The binder covered a patch on the edge of a ketosteroid isomerase-like protein from Xanthomonadales, where a helix lies beside an exposed beta strand. The helix offered small alanines and nonpolar isoleucines, followed by a basic stretch of lysine and arginine.

Target sequence: MPLPALAATAALFTAAVPSGAAADIAQLIATDKRMQRAFVERDLEALREIFTDDYVLVVSSGTERTKADILAEVASPENRWEVNESSGWAVRVHGDTAIVVATLHQKGVDHGQPFDSHVKFSDTYIRDQGRWRNVHAHASRAVDVKPAGD

Starting design, a 94-residue minibinder: SLSFFADDDDDGDFIFMFLFDDDDLMKLMMELRDQLIEMKKKGEDESEEYINLKETFEELIELFIEDNGDNPEAIEFLLPLFFGDSDFFRRFFR

Predicted structure:
């Protein structure tokens, strides 16, 4: 008869992650991937949907970029993202607020100047009408050509 | 390796998950699939929770295919994740 140890193993694995928790984490990772791809594809509408109106990104230099700044940079023909990929997601969910920390590989051209770098980011999301929206981001160089070591 | 931690009884509700790489993301997708299968067996496949979970699962499939669309071995890796007779499956395979 069919449902033996194999089915029980599958049920046990499934029961270890509540469906709401899995959905939240999966939605946050999917949203991050869609956001990062939108730079490469110049998908301004995706970025408008994901960023809250008061979104701010603080970059490694301490410079702040608003939602309008990001949209203008992505729309500009002087800028091009060829690679914009996250990995190593650490996701924390506290009710309707979430923090996503990951490493981002960015490669492209900025006003004629090529770039190819890795940054570590911490993005804060809020749940807005069933969707996770990015309200704040901080990025810094978490990886260096010469790692700091101990 | 996929790590999950939830604490409903202490310091308030929070959920933490660390996904190191694409293999961990695939494990999360397999978990979503297993939850969807189980919910369907229980007759819960018209609930808001099931519908939201299924939409999230399908979005992750789309994103994975977009990232790996020209690699047939990666696409073949996805086959165990589908719900059998889903019309969604036909959209992604030639």
């Amino acid at each position: 008869m069919p449902l033996p140890a194999l089915a029980a193993t599958a049920a046990l694995f499934t029961a270890a992650v509540p469906s709401g928790a899995a959905a939240d984490i999966a939605q946050l990772i999917a949203t991050d991937k869609r956001m990062q791809r939108a730079f490469v594809e110049r998908d301004l509408e995706a970025l408008r949907e994901i960023f809250t109106d008061d979104y701010v990104l603080v970059v490694s230099s301490g410079t702040e970029r608003t939602k309008a700044d990001i949209l203008a940079e992505v729309a500009s023909p002087e800028n091009r993202w060829e690679v914009n990929e996250s990995s190593g997601w650490a996701v924390r969910v506290h009710g309707d607020t979430a923090i996503v920390v990951a490493t981002l590989h960015q490669k492209g051209v900025d006003h004629g100047q090529p770039f190819d770098s890795h940054v570590k980011f911490s993005d804060t999301y809020i749940r807005d009408q069933g969707r996770w929206r990015n309200v704040h981001a901080h990025a810094s160089r978490a990886v260096d050509v010469k790692p700091a070591g101990d | 390796s996929l790590s999950f931690f939830a604490d409903d009884d202490d310091d308030g509700d929070f959920i933490f998950m660390f996904l190191f790489d694409d293999d961990d993301l695939m494990k999360l997708m397999m978990e979503l699939r297993d939850q969807l299968i189980e919910m369907k067996k229980k007759g819960e496949d018209e609930s808001e929770e099931y519908i939201n979970l299924k939409e999230t699962f399908e979005e992750l499939i789309e994103l994975f295919i977009e990232d790996n669309g020209d690699n047939p071995e990666a696409i073949e890796f996805l086959l165990p994740l589908f719900f059998g007779d889903s019309d969604f499956f036909r959209r992604f395979f030639r």

All structures here were predicted, and every binding outcome was computed from them rather than measured.

At the start, the binder's second strand paired with the backbone of target Trp89, Val91 and Val93, while its first and second helices lay against the target helix. Each trial made several swaps in the best binder so far, called the incumbent.

## Trial 1

Asp13Thr, Ile15Val and Leu28Phe improved predicted affinity over the starting design and were carried forward. In a shifted pose, Val15 kept its backbone bond to target Val93 and touched Ile25 as well as Ala21. Phe28 covered target Ala22, Ile25 and Ala26, as leucine had, perhaps more fully, while loop residue Thr13 stayed peripheral. The gain came although binder Gln35 lost its hydrogen bond to target Ser19.

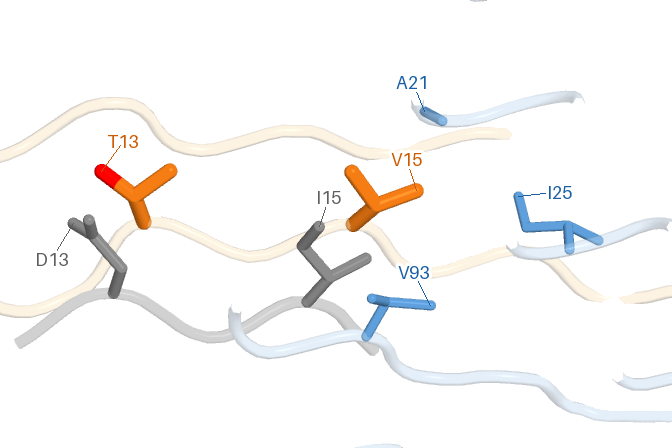
Ile15Val and Asp13Thr near target Ala21, Ile25 and Val93, with old side chains gray, new ones orange and target residues blue. Only one of the repeated predictions is pictured each time, with dashes for its possible hydrogen bonds; only those that persist from model to model count as bonds in the text.

## Trial 2

With Phe5Ile, Leu19Lys and Asn52Asp, predicted engagement of the target waned sharply, and no reliable pose emerged. Leu19, on the pairing strand, had rested against target Ile29, a poor neighbor for a charge. Phe5's contact with target Phe13 and Asn52's hydrogen bond to target Gln27 were also at stake.

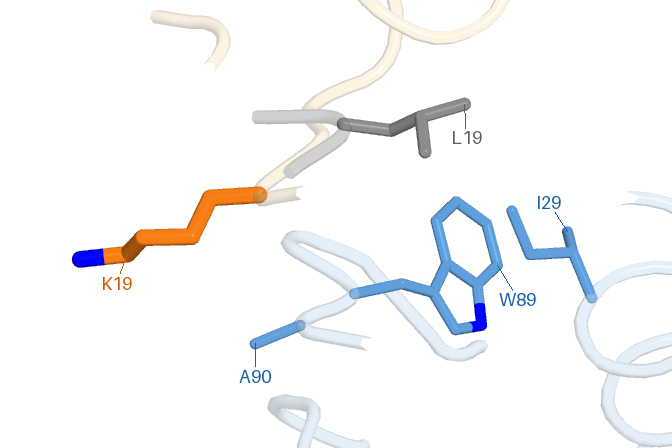
Leu19Lys near target Ile29, Trp89 and Ala90.

## Trial 3

The computed effect of Phe16Asn, Leu63Gln and Glu66Tyr on binding was strongly unfavorable, leaving the pose uncertain. Phe16 had lain against target Arg92, and Leu63 against Ala30, Lys33 and Arg34. Amides may cover these surfaces less well, and tyrosine could not reproduce Glu66's salt bridge to target Arg37.

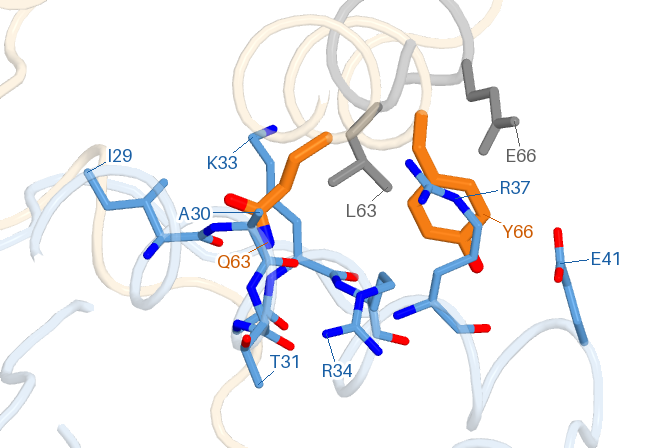
Leu63Gln and Glu66Tyr overlaid on the earlier pose, near target Ala30, Lys33, Arg34 and Arg37.

## Trial 4

Leu19Val, Leu25His, Glu59Asp and Asp67Glu greatly diminished predicted affinity. The model settled on no clear complex. Both acids kept their charge but changed reach, possibly upsetting salt bridges from Glu59 to target Arg34 and from Asp67 to Lys33 and Arg37. The other swaps altered side chains near target Ile29.

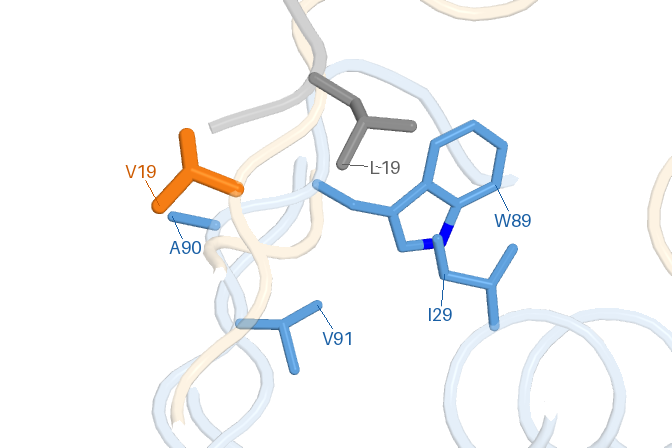
Leu19Val overlaid on the earlier pose, near target Ile29 and Trp89.

## Trial 5

Modelled engagement fell steeply with Leu19Met, Thr56Glu and Glu59Pro, and the binder could not be placed reliably. Proline removed the acid facing target Arg34 and probably disturbed the binder's second helix. On that same helix, Thr56 had sat against target Ala26 and hydrogen-bonded to Gln27.

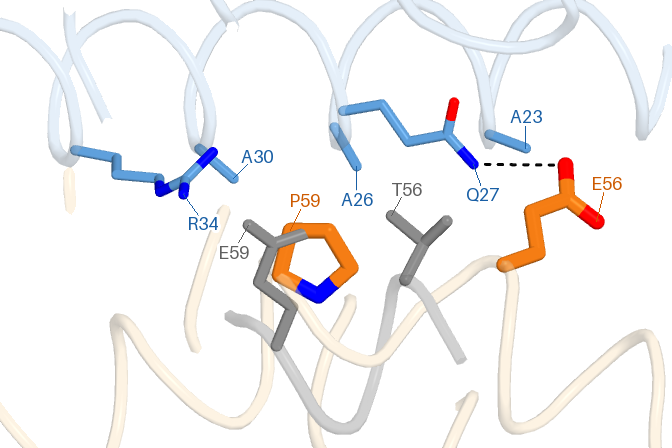
Thr56Glu and Glu59Pro near target Ala26, Gln27, Ala30 and Arg34.

## Trial 6

Phe14Asn, Phe16Leu, Phe20Arg and Leu25Met had a strongly favorable predicted effect on binding, and this variant became the incumbent. Met25, on the first helix, settled against target Ile29 and Trp89, which leucine had only grazed. Strand residues Asn14 and Leu16 still met target His94 and Arg92, so neither contact required a ring, and Arg20 only brushed target Gly88. Methionine's flexible reach was a plausible contributor, but was not tested alone.

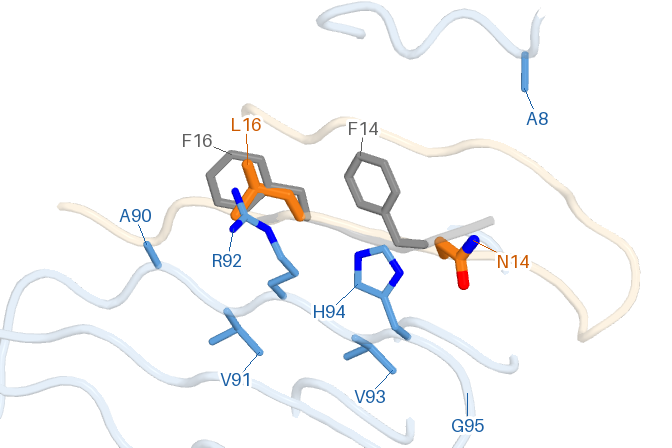
Phe14Asn and Phe16Leu near target Arg92, Val93 and His94.

## Trial 7

Predicted affinity dropped far below the incumbent's with Asn14His, Leu16Trp, Phe28Trp and Asp67Phe. No dependable pose resulted. Trp28 may have been too bulky against target Ala22, Ile25 and Ala26, while Phe67 gave up the charge that had paired with target Lys33 and Arg37.

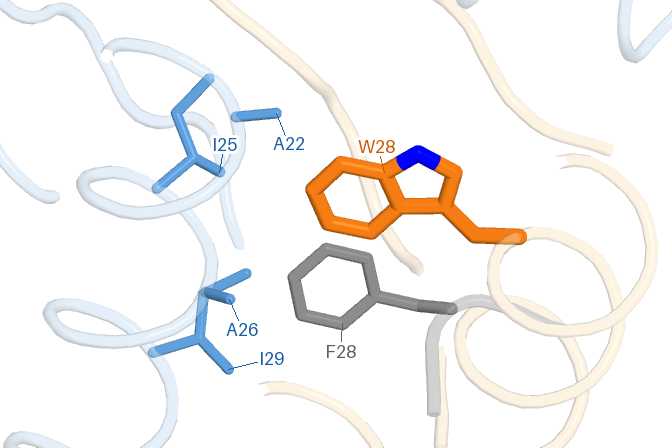
Phe28Trp near target Ala22, Ile25, Ala26 and Ile29.

## Trial 8

Engagement by the Phe5Leu, Met25Lys, Phe28Leu and Leu53Thr variant weakened markedly in the prediction, with no settled placement. Lys25 put a charge where methionine had met target Ile29 and Trp89, and Thr53 shortened the side chain facing target Ala23. Leu28 had suited the starting pose, making it a less likely sole cause.

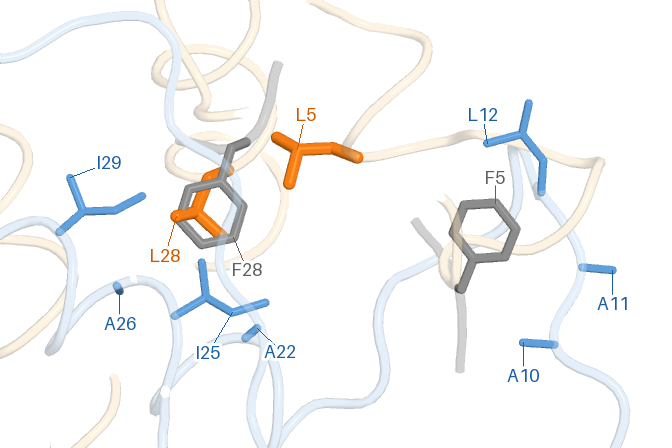
Phe28Leu and Phe5Leu overlaid on the earlier pose, near target Ala11, Ala22, Ile25 and Ala26.

## Trial 9

The computed effect of Ser3Gln, Thr13Asp and Leu19Val was essentially null, and the incumbent stayed. Val19 preserved leucine's contacts with target Ile29 and Trp89, including the backbone bond, so valine alone probably did not explain trial 4. Asp13 gained a backbone bond to target Gly95, while Gln3 made no lasting contact and binder Met25 lost touch with target Ile29.

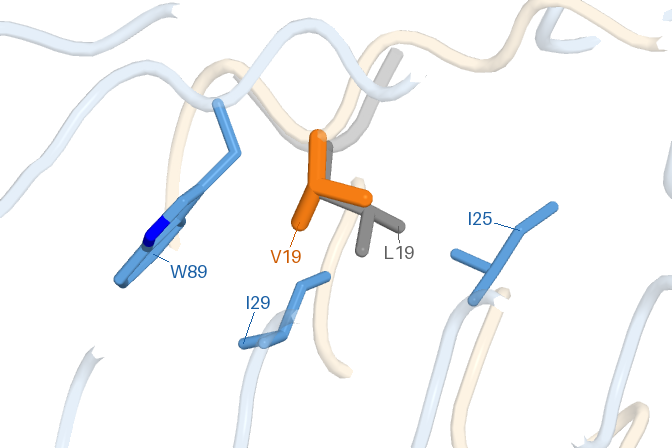
Leu19Val near target Ile25, Ile29 and Trp89.

## Trial 10

Ala6Asn, Val15Met and Met17Trp cut predicted affinity heavily. The pose shifted, and Met15 touched only target Ala21, losing Ile25 and the backbone bond to Val93. Trp17 still bonded to target Val91, but its bulk may have displaced the strand. Asn6 had no stable partner.

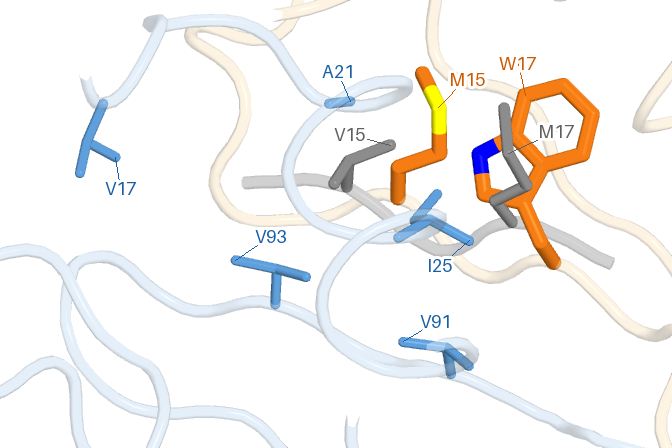
Met17Trp and Val15Met near target Ala21, Ile25, Val91 and Val93.

## Trial 11

With Val15Ile, Leu60Asn and Leu63Ala, modelled engagement waned severely. The binder docked differently, with Ile15 detached and Asn60 bonded to the backbone of target Gly88 and Trp89. The leucines had covered the target helix from Ile29 to Arg34. Since Ile15 had paired normally at the start, losing that cover seemed the likelier cause.

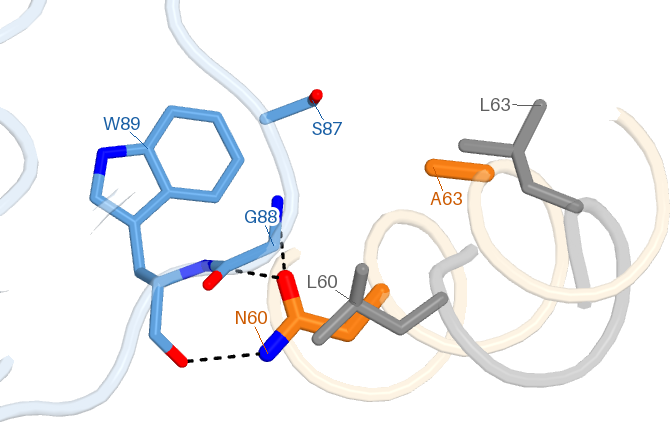
Leu60Asn and Leu63Ala near target Ser87, Gly88 and Trp89, with the old binder overlaid on the new pose.

## Trial 12

Phe18Tyr, Gln35Glu and Glu66Asp were unfavorable for predicted binding. Tyr18 still lay on target Ala90, and Asp66 kept the salt bridge to target Arg37. Glu35, however, lost the hydrogen bond Gln35 had made to target Val17's backbone, probably because a carboxylate cannot donate one.

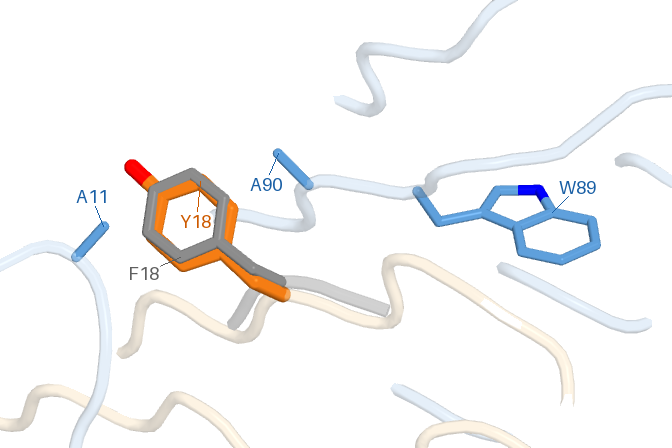
Phe18Tyr near target Ala11, Trp89 and Ala90.

## Trial 13

Expected affinity diminished sharply after Ser1Lys, Met17Trp and Glu31Val. Trp17 reached target Phe13 in addition to Val17 and Ile25, but the pose moved, and Lys1 and Val31 lost their predecessors' contacts. As in trial 10, binder Phe4 left target Val17 and binder Glu59 left target Ala30, suggesting crowding by the tryptophan.

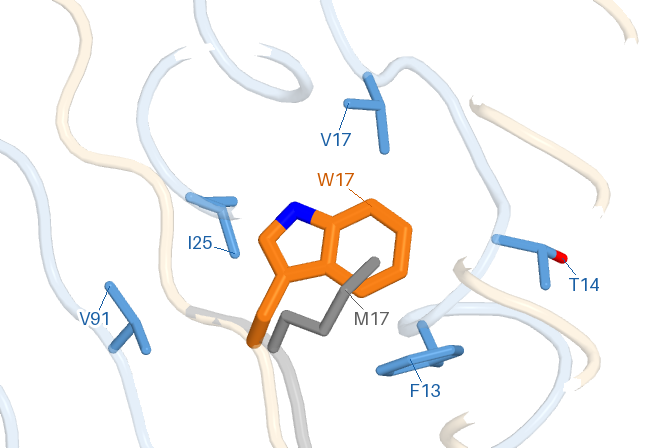
Met17Trp near target Phe13, Val17, Ile25 and Val91.

## Trial 14

Computed engagement declined greatly for Met17Leu, Phe18Gly and Phe28Ile. In a different pose, residues 17 and 18 of the binder left the target, breaking the backbone bond to Val91, and Ile28 lay farther along the target helix. Glycine removed the cover over target Ala90 and may have loosened the strand.

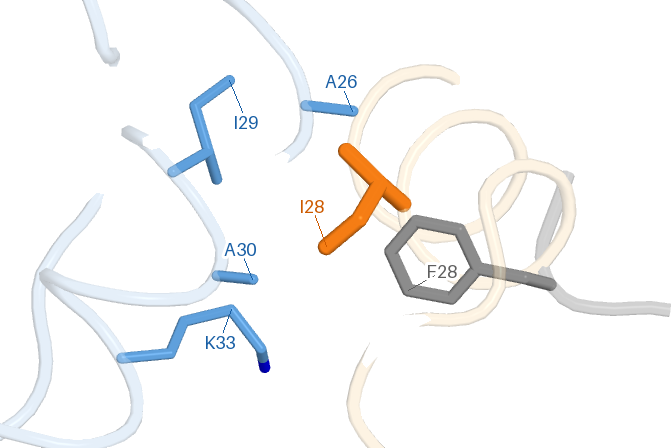
Phe28Ile near target Ala26, Ile29, Ala30 and Lys33, with the old binder overlaid on the new pose.

## Trial 15

The predicted effect of Phe5Asn, Leu53Tyr and Glu59Arg was highly unfavorable, and no convincing complex formed. Arg59 replaced the partner of target Arg34 with a like charge, which would be expected to repel it. Tyr53 also added bulk beside target Ala23.

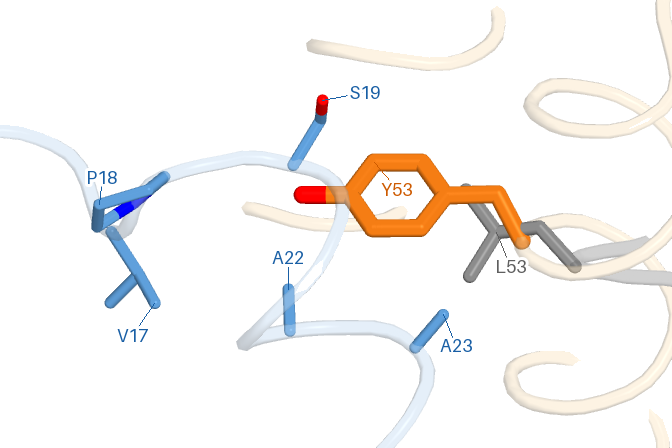
Leu53Tyr overlaid on the earlier pose, near target Ser19, Ala22 and Ala23.

## Trial 16

Ser3Val, Phe5Tyr, Leu19Met and Gln35Met lowered predicted affinity. Met19 kept leucine's contacts, Val3 met target Ala8, and Tyr5 found no regular partner. Met35 touched target Ala22 but could not hydrogen-bond to the Val17 backbone, echoing trial 12, although other contacts changed too.

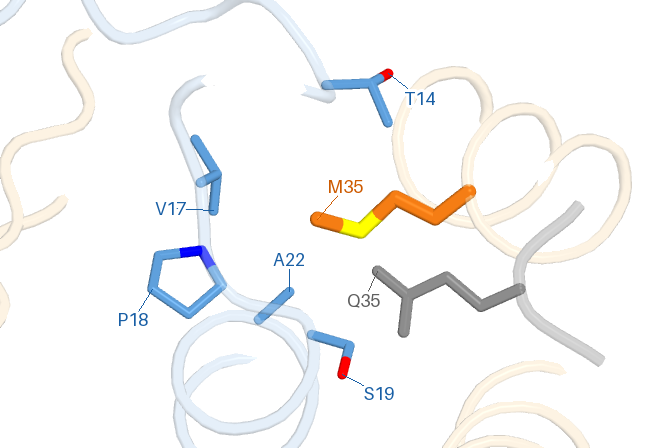
Gln35Met near target Val17, Ser19 and Ala22.

## Trial 17

Modelled engagement intensified with Val15Phe, Met29Leu and Leu53Gln, which were carried forward. Phe15 retained valine's contacts with target Ala21, Ile25 and Val93, perhaps filling that nonpolar space better. Leu29 stayed off the interface, and Gln53 only skimmed target Ser19 and Ala23. Elsewhere, binder Phe4 reached target Ala21, and binder Thr13 gained a backbone bond to target Gly95.

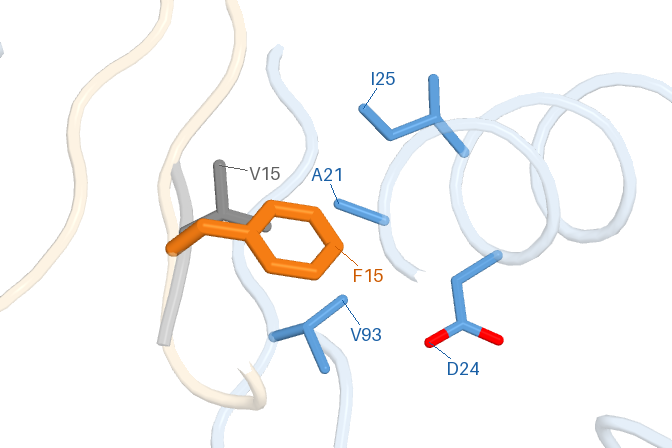
Val15Phe near target Ala21, Asp24, Ile25 and Val93.

## Trial 18

Thr13Asp, Phe15Val and Leu16Met had an unfavorable computed effect on binding. Asp13 kept the backbone bond to target Gly95 and Met16 still lay on target Arg92, but Val15 no longer reached target Ile25. This supported a role for the ring at binder position 15, without isolating it.

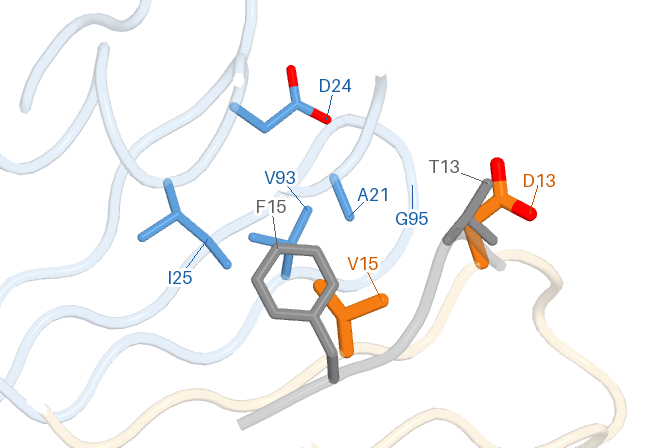
Phe15Val and Thr13Asp near target Ala21, Ile25, Val93 and Gly95.

## The final design and its interface

The best design came from trial 17 and accumulated the swaps of trials 1, 6 and 17. It was predicted to bind far better than the start, with a confidently modelled interface.

Final sequence: SLSFFADDDDDGTNFLMFLRDDDDMMKFLMELRDQLIEMKKKGEDESEEYINQKETFEELIELFIEDNGDNPEAIEFLLPLFFGDSDFFRRFFR

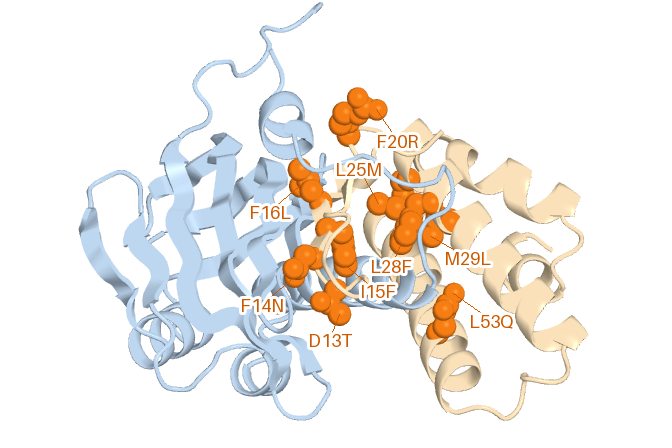
The final complex, with the target pale blue, the binder pale orange and side chains that differ from the start shown as orange spheres.

Because swaps came in groups, preferences at single positions remained inferences. The predictions favored an intact strand pairing, from binder positions 15, 17 and 19 to target Val93, Val91 and Trp89. They favored nonpolar cover for target Ala21, Ala22, Ile25, Ala26 and Ile29, supplied by binder Phe15, Met17, Met25 and Phe28, with leucine or valine at 19. Binder Leu60 and Leu63 extended that cover over target Ala30.

At the margins, the predictions favored a hydrogen-bond donor such as binder Gln35 for the backbone of target Val17, and acids at binder 59, 66 and 67 facing target Lys33, Arg34 and Arg37. They argued against tryptophan at binder 17 or 28, lysine at 19 or 25, glycine in the pairing strand, proline in the second helix, small or polar replacements for Leu60 and Leu63, and positive charge opposite the target's basic stretch.